The surface covered by this binder was a stretch of β-strands and adjoining loops on a DUF1934 domain-containing protein from Johnsonella ignava, where hydrophobic and aromatic side chains lay among charged ones. The binder was a helical miniprotein of 66 residues. All structures and outcomes described here were computed predictions about the interface, and none was measured.

Target sequence: MKQKVLLNIKSTHIVKGMAAEDMEYNVSGFYEFEDGMHKINYEEIADDKSSLIKNTFTFNDKSASLIRRGFVDSSMDFRPGEDMNPALYKTVYGDIDMGVRTYAVDICRNNDRITADIHYSLYTGEMLLSECKLVISIYNATFEI

Starting binder sequence: MSEEELEAKLRERFGDRFDEAYEVIDEYGSGFSKSEIISDLSEMPAEEALAVLKVLFLRAKKQAEQ

Computed backbone of the complex, before any changes:
Amino acid sequence: MKQKVLLNIKSTHIVKGMAAEDMEYNVSGFYEFEDGMHKINYEEIADDKSSLIKNTFTFNDKSASLIRRGFVDSSMDFRPGEDMNPALYKTVYGDIDMGVRTYAVDICRNNDRITADIHYSLYTGEMLLSECKLVISIYNATFEI
Amino acid sequence: MSEEELEAKLRERFGDRFDEAYEVIDEYGSGFSKSEIISDLSEMPAEEALAVLKVLFLRAKKQAEQ
């Protein structure tokens, strides 16, 4: 059963030679529990108002994934304790295989909130592109435990 | 924000990676203008923008070698 939820999305990106970039926004989305996984779907609107970015974030207590569909399509699997996982980025300029190294997936939940906290790095080959922290908080739903 | 302001912010954000990809990619027959690329990059979070810049750099490098 889908439930309408409120989401708080925070991210931090650290790129060598650049200041850290923080982003935070709030958005409505939909939550469901399906096939043993928690799943949220939410949309973002790009600043120029011409683009819609659709997100599917799926998780359990051990791992997570994020699928983005918009101007750039991407799929990242966050599996701590494993070696680098491939992440394909599809752009109108071409496709590129990236690598995701996951340091932690921490899921905290209670009756009315779930917070997923993901710490990872993104690579091209052996070159570190960015170190990232993604925190997604989900509100206003009855969560299954 | 004007296109010039967006370009300046992107150049500050990505430094040499932006310059290498953007300044080498003229009208290379891809159907993309510099203004389209700037607009696209300005709509992206850092991870996606870095991926696009990497693709553009590799395409520019390949064209320069032909």
């Amino acid at each position: 059963m889908k439930q309408k939820v409120l989401l708080n999305i925070k991210s931090t990106h650290i790129v060598k030679g650049m200041a850290a970039e923080d982003m935070e926004y709030n958005v409505s989305g939909f939550y469901e529990f399906e096939d043993g996984m928690h799943k949220i779907n939410y949309e973002e609107i790009a600043d120029d108002k011409s683009s819609l970015i659709k997100n599917t974030f799926t998780f359990n207590d051990k791992s997570a994934s994020l699928i983005r569909r918009g101007f750039v399509d991407s799929s990242m699997d966050f599996r701590p304790g494993e070696d680098m996982n491939p992440a394909l980025y599809k752009t109108v300029y071409g496709d590129i295989d990236m690598g995701v190294r996951t340091y932690a997936v921490d899921i905290c939940r209670n009756n009315d909130r779930i917070t997923a906290d993901i710490h990872y790095s993104l690579y091209t080959g052996e070159m570190l592109l960015s170190e990232c922290k993604l925190v997604i908080s989900i509100y206003n739903a009855t969560f299954e435990i | 924000m004007s296109e010039e302001e967006l370009e300046a912010k992107l150049r500050e954000r990505f430094g040499d990676r932006f310059d290498e990809a953007y300044e080498v990619i003229d009208e290379y027959g891809s159907g993309f203008s510099k203004s389209e690329i700037i607009s696209d990059l300005s709509e992206m979070p850092a991870e996606e923008a870095l991926a696009v810049l990497k693709v553009l750099f590799l395409r520019a490098k390949k064209q320069a070698e032909q």

The first step, E48->D + L50->F, changed the binder's fourth helix. E48 formed a salt bridge with target R68 and rested against V72, while L50 lay on target V15 and L129. With both substitutions, predicted binding stayed about the same, and the starting design was kept. The shorter acid and the larger ring retained the same partners, suggesting some tolerance of size.

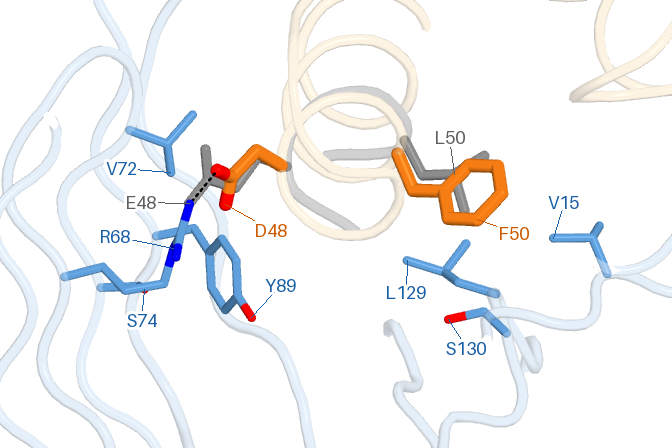
E48->D + L50->F near target V15, R68, V72 and L129, with old side chains in gray, new ones in orange and target residues in blue. Dashes in these pictures mark polar contacts in a single prediction; the text goes by what most predictions agree on, which may be fewer bonds.

E48->R + V55->I reversed the charge facing target R68 and enlarged a valine that touched target Y93, G94 and I96. The variant was predicted to bind more loosely than the starting design. It could not be placed reliably on the target. Repulsion between the arginines was a plausible cause, though the isoleucine may have contributed.

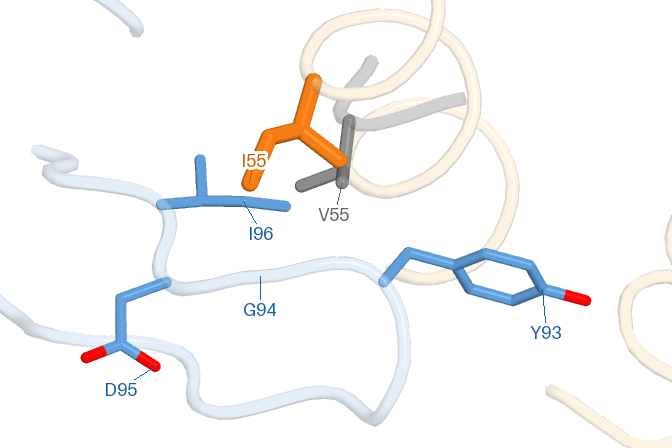
V55->I beside target Y93, G94 and I96.

A51->S added a hydroxyl to a fourth-helix alanine that only grazed target Y89, I96 and M98. Computed affinity worsened. No dependable arrangement of the complex emerged, but a polar group may have been costly to bury among such largely nonpolar neighbors.

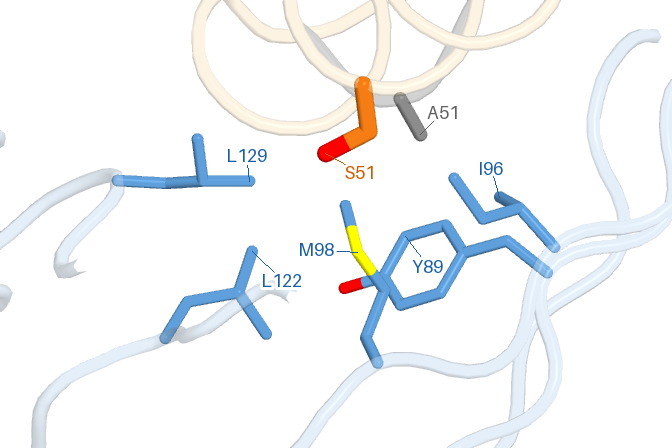
A51->S, overlaid on the earlier pose, among target Y89, I96 and M98.

F14->G removed a first-helix ring that leaned on target M18. The prediction was unfavorable. The binder's position became uncertain, perhaps because glycine both gave up that contact and made the helix less stable.

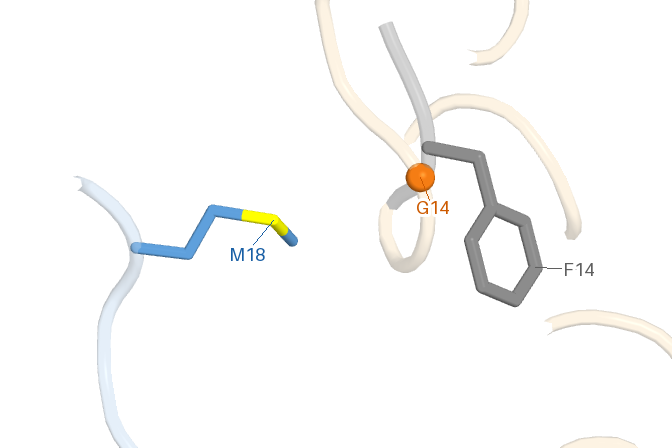
F14->G next to target M18.

M44->R put a charge in the loop before the fourth helix, where methionine lay against target F71 and V72. With arginine there, modelled binding weakened. No clear binding mode remained to inspect, though this hydrophobic patch probably suited a nonpolar side chain better.

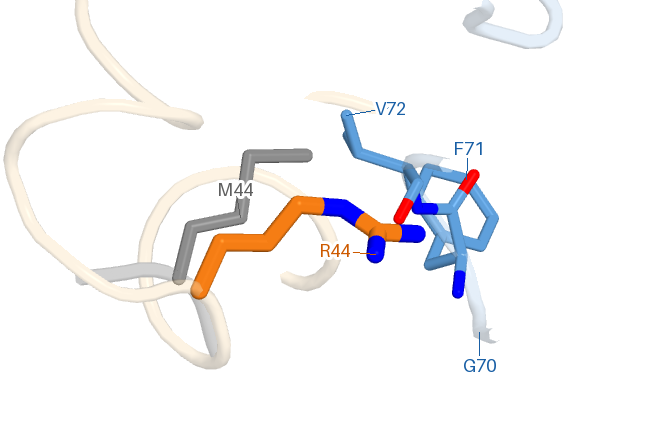
M44->R, superimposed on the earlier pose, by target F71 and V72.

F32->W + D40->K altered two neighbors of target Y93. The binder's loop residue F32 touched that tyrosine, and D40, in the third helix, hydrogen-bonded to it while contacting target F71. The pair was expected to bind less tightly than the starting design. Its placement was unresolved, so crowding by tryptophan could not be distinguished from loss of the aspartate's hydrogen bond.

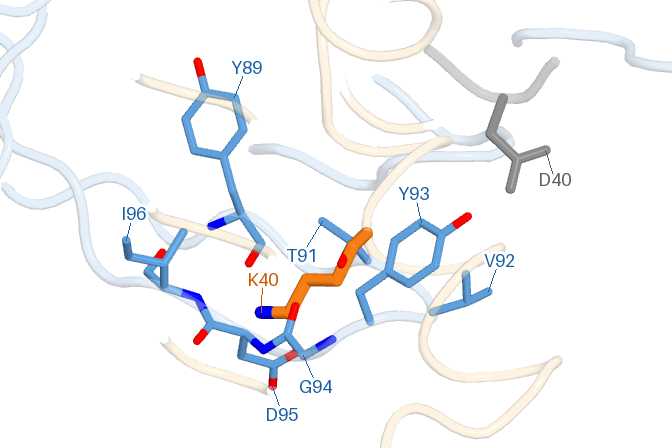
D40->K, laid onto the earlier pose, near target V92 and Y93.

E36->W + E43->L replaced two acids in the third helix. E36 brushed target Y93, and E43 sat against the like-charged target D48. Predicted affinity fell. Removing a repulsion would ordinarily help, and without a trustworthy model of the complex, the contacts offered no explanation.

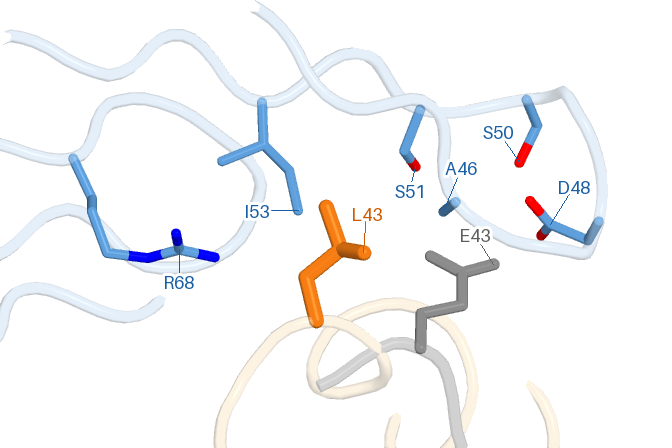
E43->L, overlaid on the earlier pose, near target D48, I53 and R68.

F14->Y added a hydroxyl to the binder ring resting on target M18. This had essentially no computed effect, so the starting design remained the best design so far. Tyrosine touched M18 only lightly. Taken with the glycine result, this suggested that a ring here mattered more for supporting the binder's own fold than for close contact.

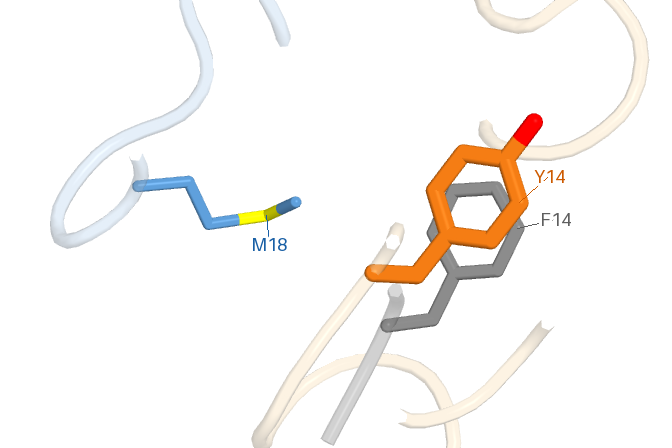
F14->Y next to target M18.

R17->F + E48->I exchanged two charged residues for hydrophobic ones. R17, in the second helix, skimmed target V15, M127 and L129, while E48 held the salt bridge to target R68. With the pair introduced, predicted binding improved, and this became the best design so far. F17 found no consistent partner, but I48 settled against target Y89, and binder E47 gained a hydrogen bond to target H13. Hydrophobic packing at position 48 may have outweighed the salt bridge, although neither substitution was tested alone.

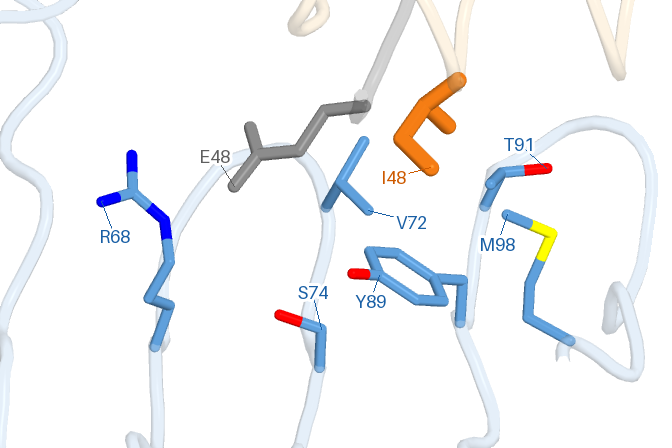
E48->I among target R68, V72 and Y89.

On that background, E47->D shortened the fourth-helix acid that hydrogen-bonded to target H13 and touched L122 and S130. The variant was predicted to bind more tightly and was carried forward. The binder shifted, with its D47 lying against target H13 and forming a salt bridge to target R68. Binder K9 also paired with the target's own D47. These new charge pairs probably contributed to the gain.

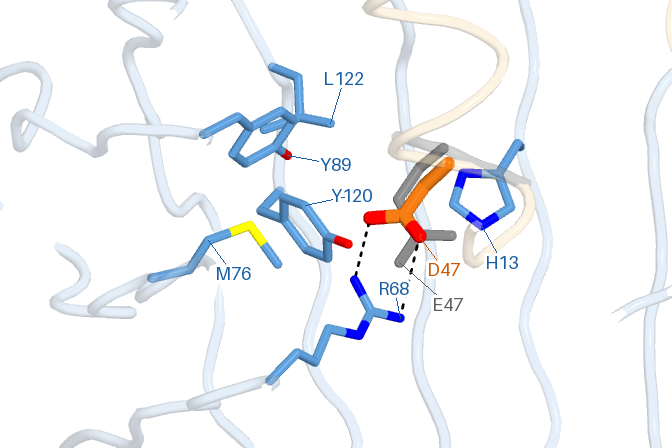
E47->D near target H13, R68 and Y89, with the old binder laid onto the new pose.

D47->N then neutralized the binder aspartate paired with target R68, while nearly preserving its shape. Modelled affinity declined. The binder moved again, and asparagine hydrogen-bonded to target H13 and S130, while the salt bridges from binder positions 47 and 9 disappeared. The position seemed to prefer a negative charge on a short side chain.

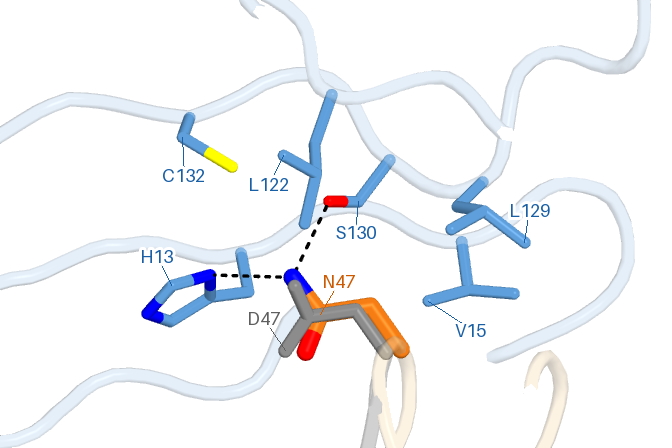
D47->N near target H13, L129 and S130, with the old binder superimposed on the new pose.

V52->I added a single carbon to a fourth-helix valine seated against target Y93. The predicted effect was strongly unfavorable. Isoleucine touched target T91 as well as Y93, but binder A46 and L50 lost contact with target M23 and M18, respectively. Extra bulk in a snug spot may have disturbed the seating of the helix.

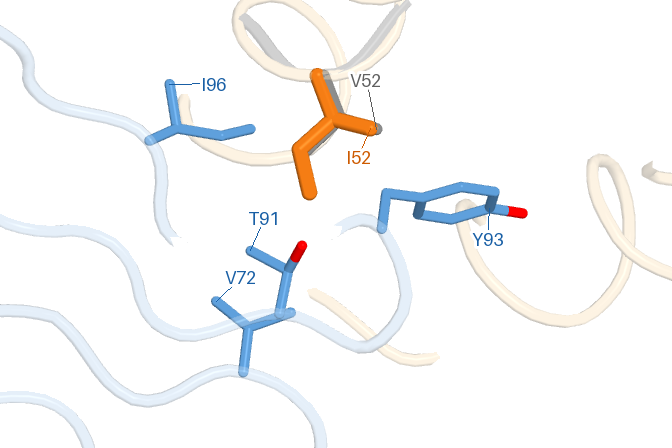
V52->I among target T91, Y93 and I96.

R13->F replaced a first-helix arginine that formed salt bridges with target E21 and D47. With phenylalanine in its place, computed binding weakened. The ring lay on target K16 and M127 in a shifted complex, and binder K9 also lost its pairing with target D47. The new packing apparently did not repay the lost electrostatic attraction.

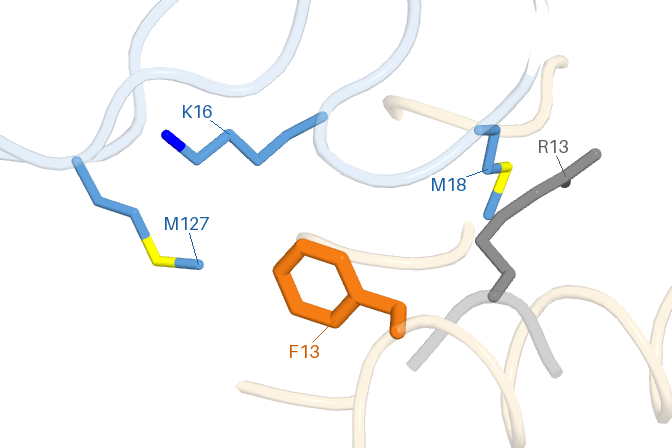
R13->F near target K16, M18 and M127, with the old binder overlaid on the new pose.

F17->L + A51->G made two binder side chains smaller. F17 by now rested on target M18, and A51 lightly touched target Y89, M98 and L129. Binding was predicted to be looser than for the best design so far. L17 had no lasting contact, and G51 only grazed target I96 and L129 as the binder shifted. Either reduced packing or glycine's flexibility within a helix could have been responsible.

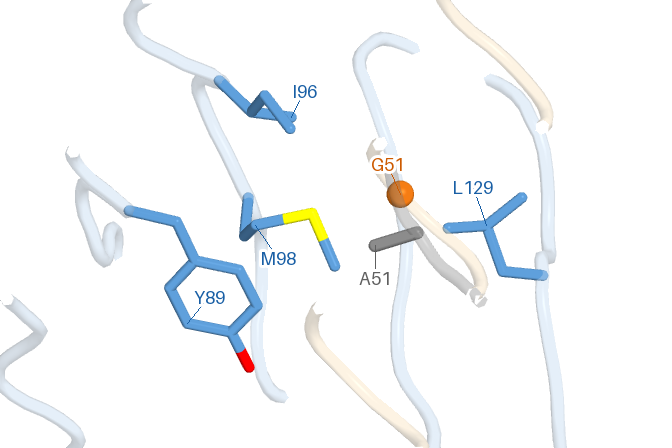
A51->G beside target Y89, I96, M98 and L129.

D40->N + S42->P changed the third helix, where D40 touched target F71 and hydrogen-bonded to Y93, and S42 made backbone hydrogen bonds with target D47 and D48. The modelled outcome was much worse. Those local contacts survived, so they explained little, although binder K9 lost its salt bridge. Proline may have strained the helix, or the aspartate's charge may have mattered.

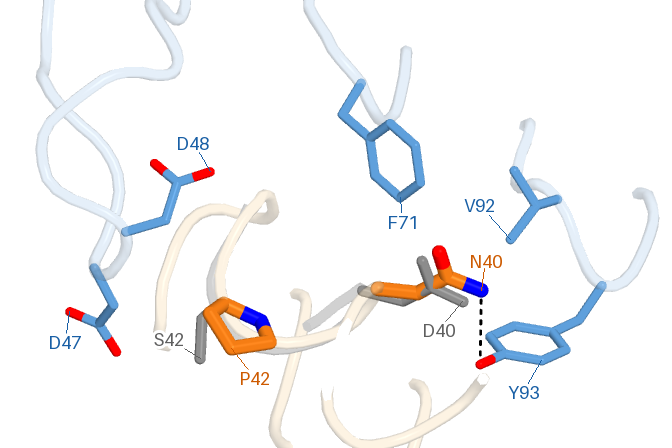
D40->N + S42->P with target D47, D48, F71 and Y93.

E12->K + K54->N reversed a first-helix charge that had no regular target partner and shortened a fourth-helix residue lying on target L129. Predicted affinity improved, and both substitutions were kept. K12 just reached target E21, N54 stayed on L129, and binder R13 and F17 gained contacts with target M23 and K16, respectively. Attraction to E21, or less positive charge near K16, might have helped, but the two effects were not separated.

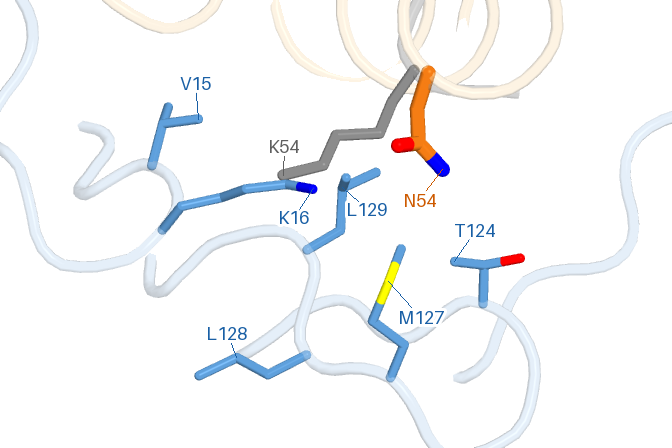
K54->N near target K16, M127 and L129.

The best design overall carried E12->K + R17->F + E47->D + I48 in place of E48 + K54->N. It was predicted to bind far better than the starting design, with a confidently modelled interface.

Final binder sequence: MSEEELEAKLRKRFGDFFDEAYEVIDEYGSGFSKSEIISDLSEMPADIALAVLNVLFLRAKKQAEQ

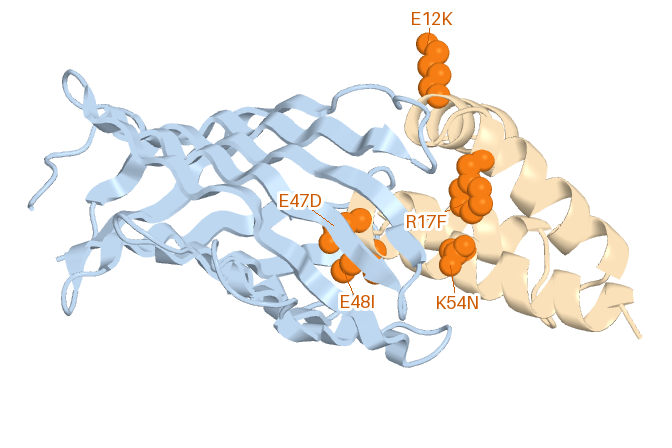
The whole final complex, with the target in pale blue, the binder in pale orange and side chains that differ from the start as orange spheres.

For this target, the predictions favored a closely fitting hydrophobic face on the binder's fourth helix. Binder I48, A51, V52 and V55 together covered target Y89, T91, Y93, I96 and M98, while position 50 lay on target V15 and L129 and appeared to accept leucine or phenylalanine. Beside that face, they favored a short acid at position 47 to pair with target R68. They also favored keeping binder M44 on target F71 and V72, and keeping target Y93 surrounded by binder F32, I37 and L56, with hydrogen bonds from D40 and R59. In the first helix, arginine suited position 13 and an aromatic ring suited position 14.

The single changes to avoid, by these predictions, were extra bulk at binder position 52, a hydroxyl at 51, a neutral amide at 47, a positive charge at 44, glycine at 14 and phenylalanine at 13. Replacing D40, placing proline at 42 and placing arginine at 48 also looked risky, though each was seen only alongside another substitution.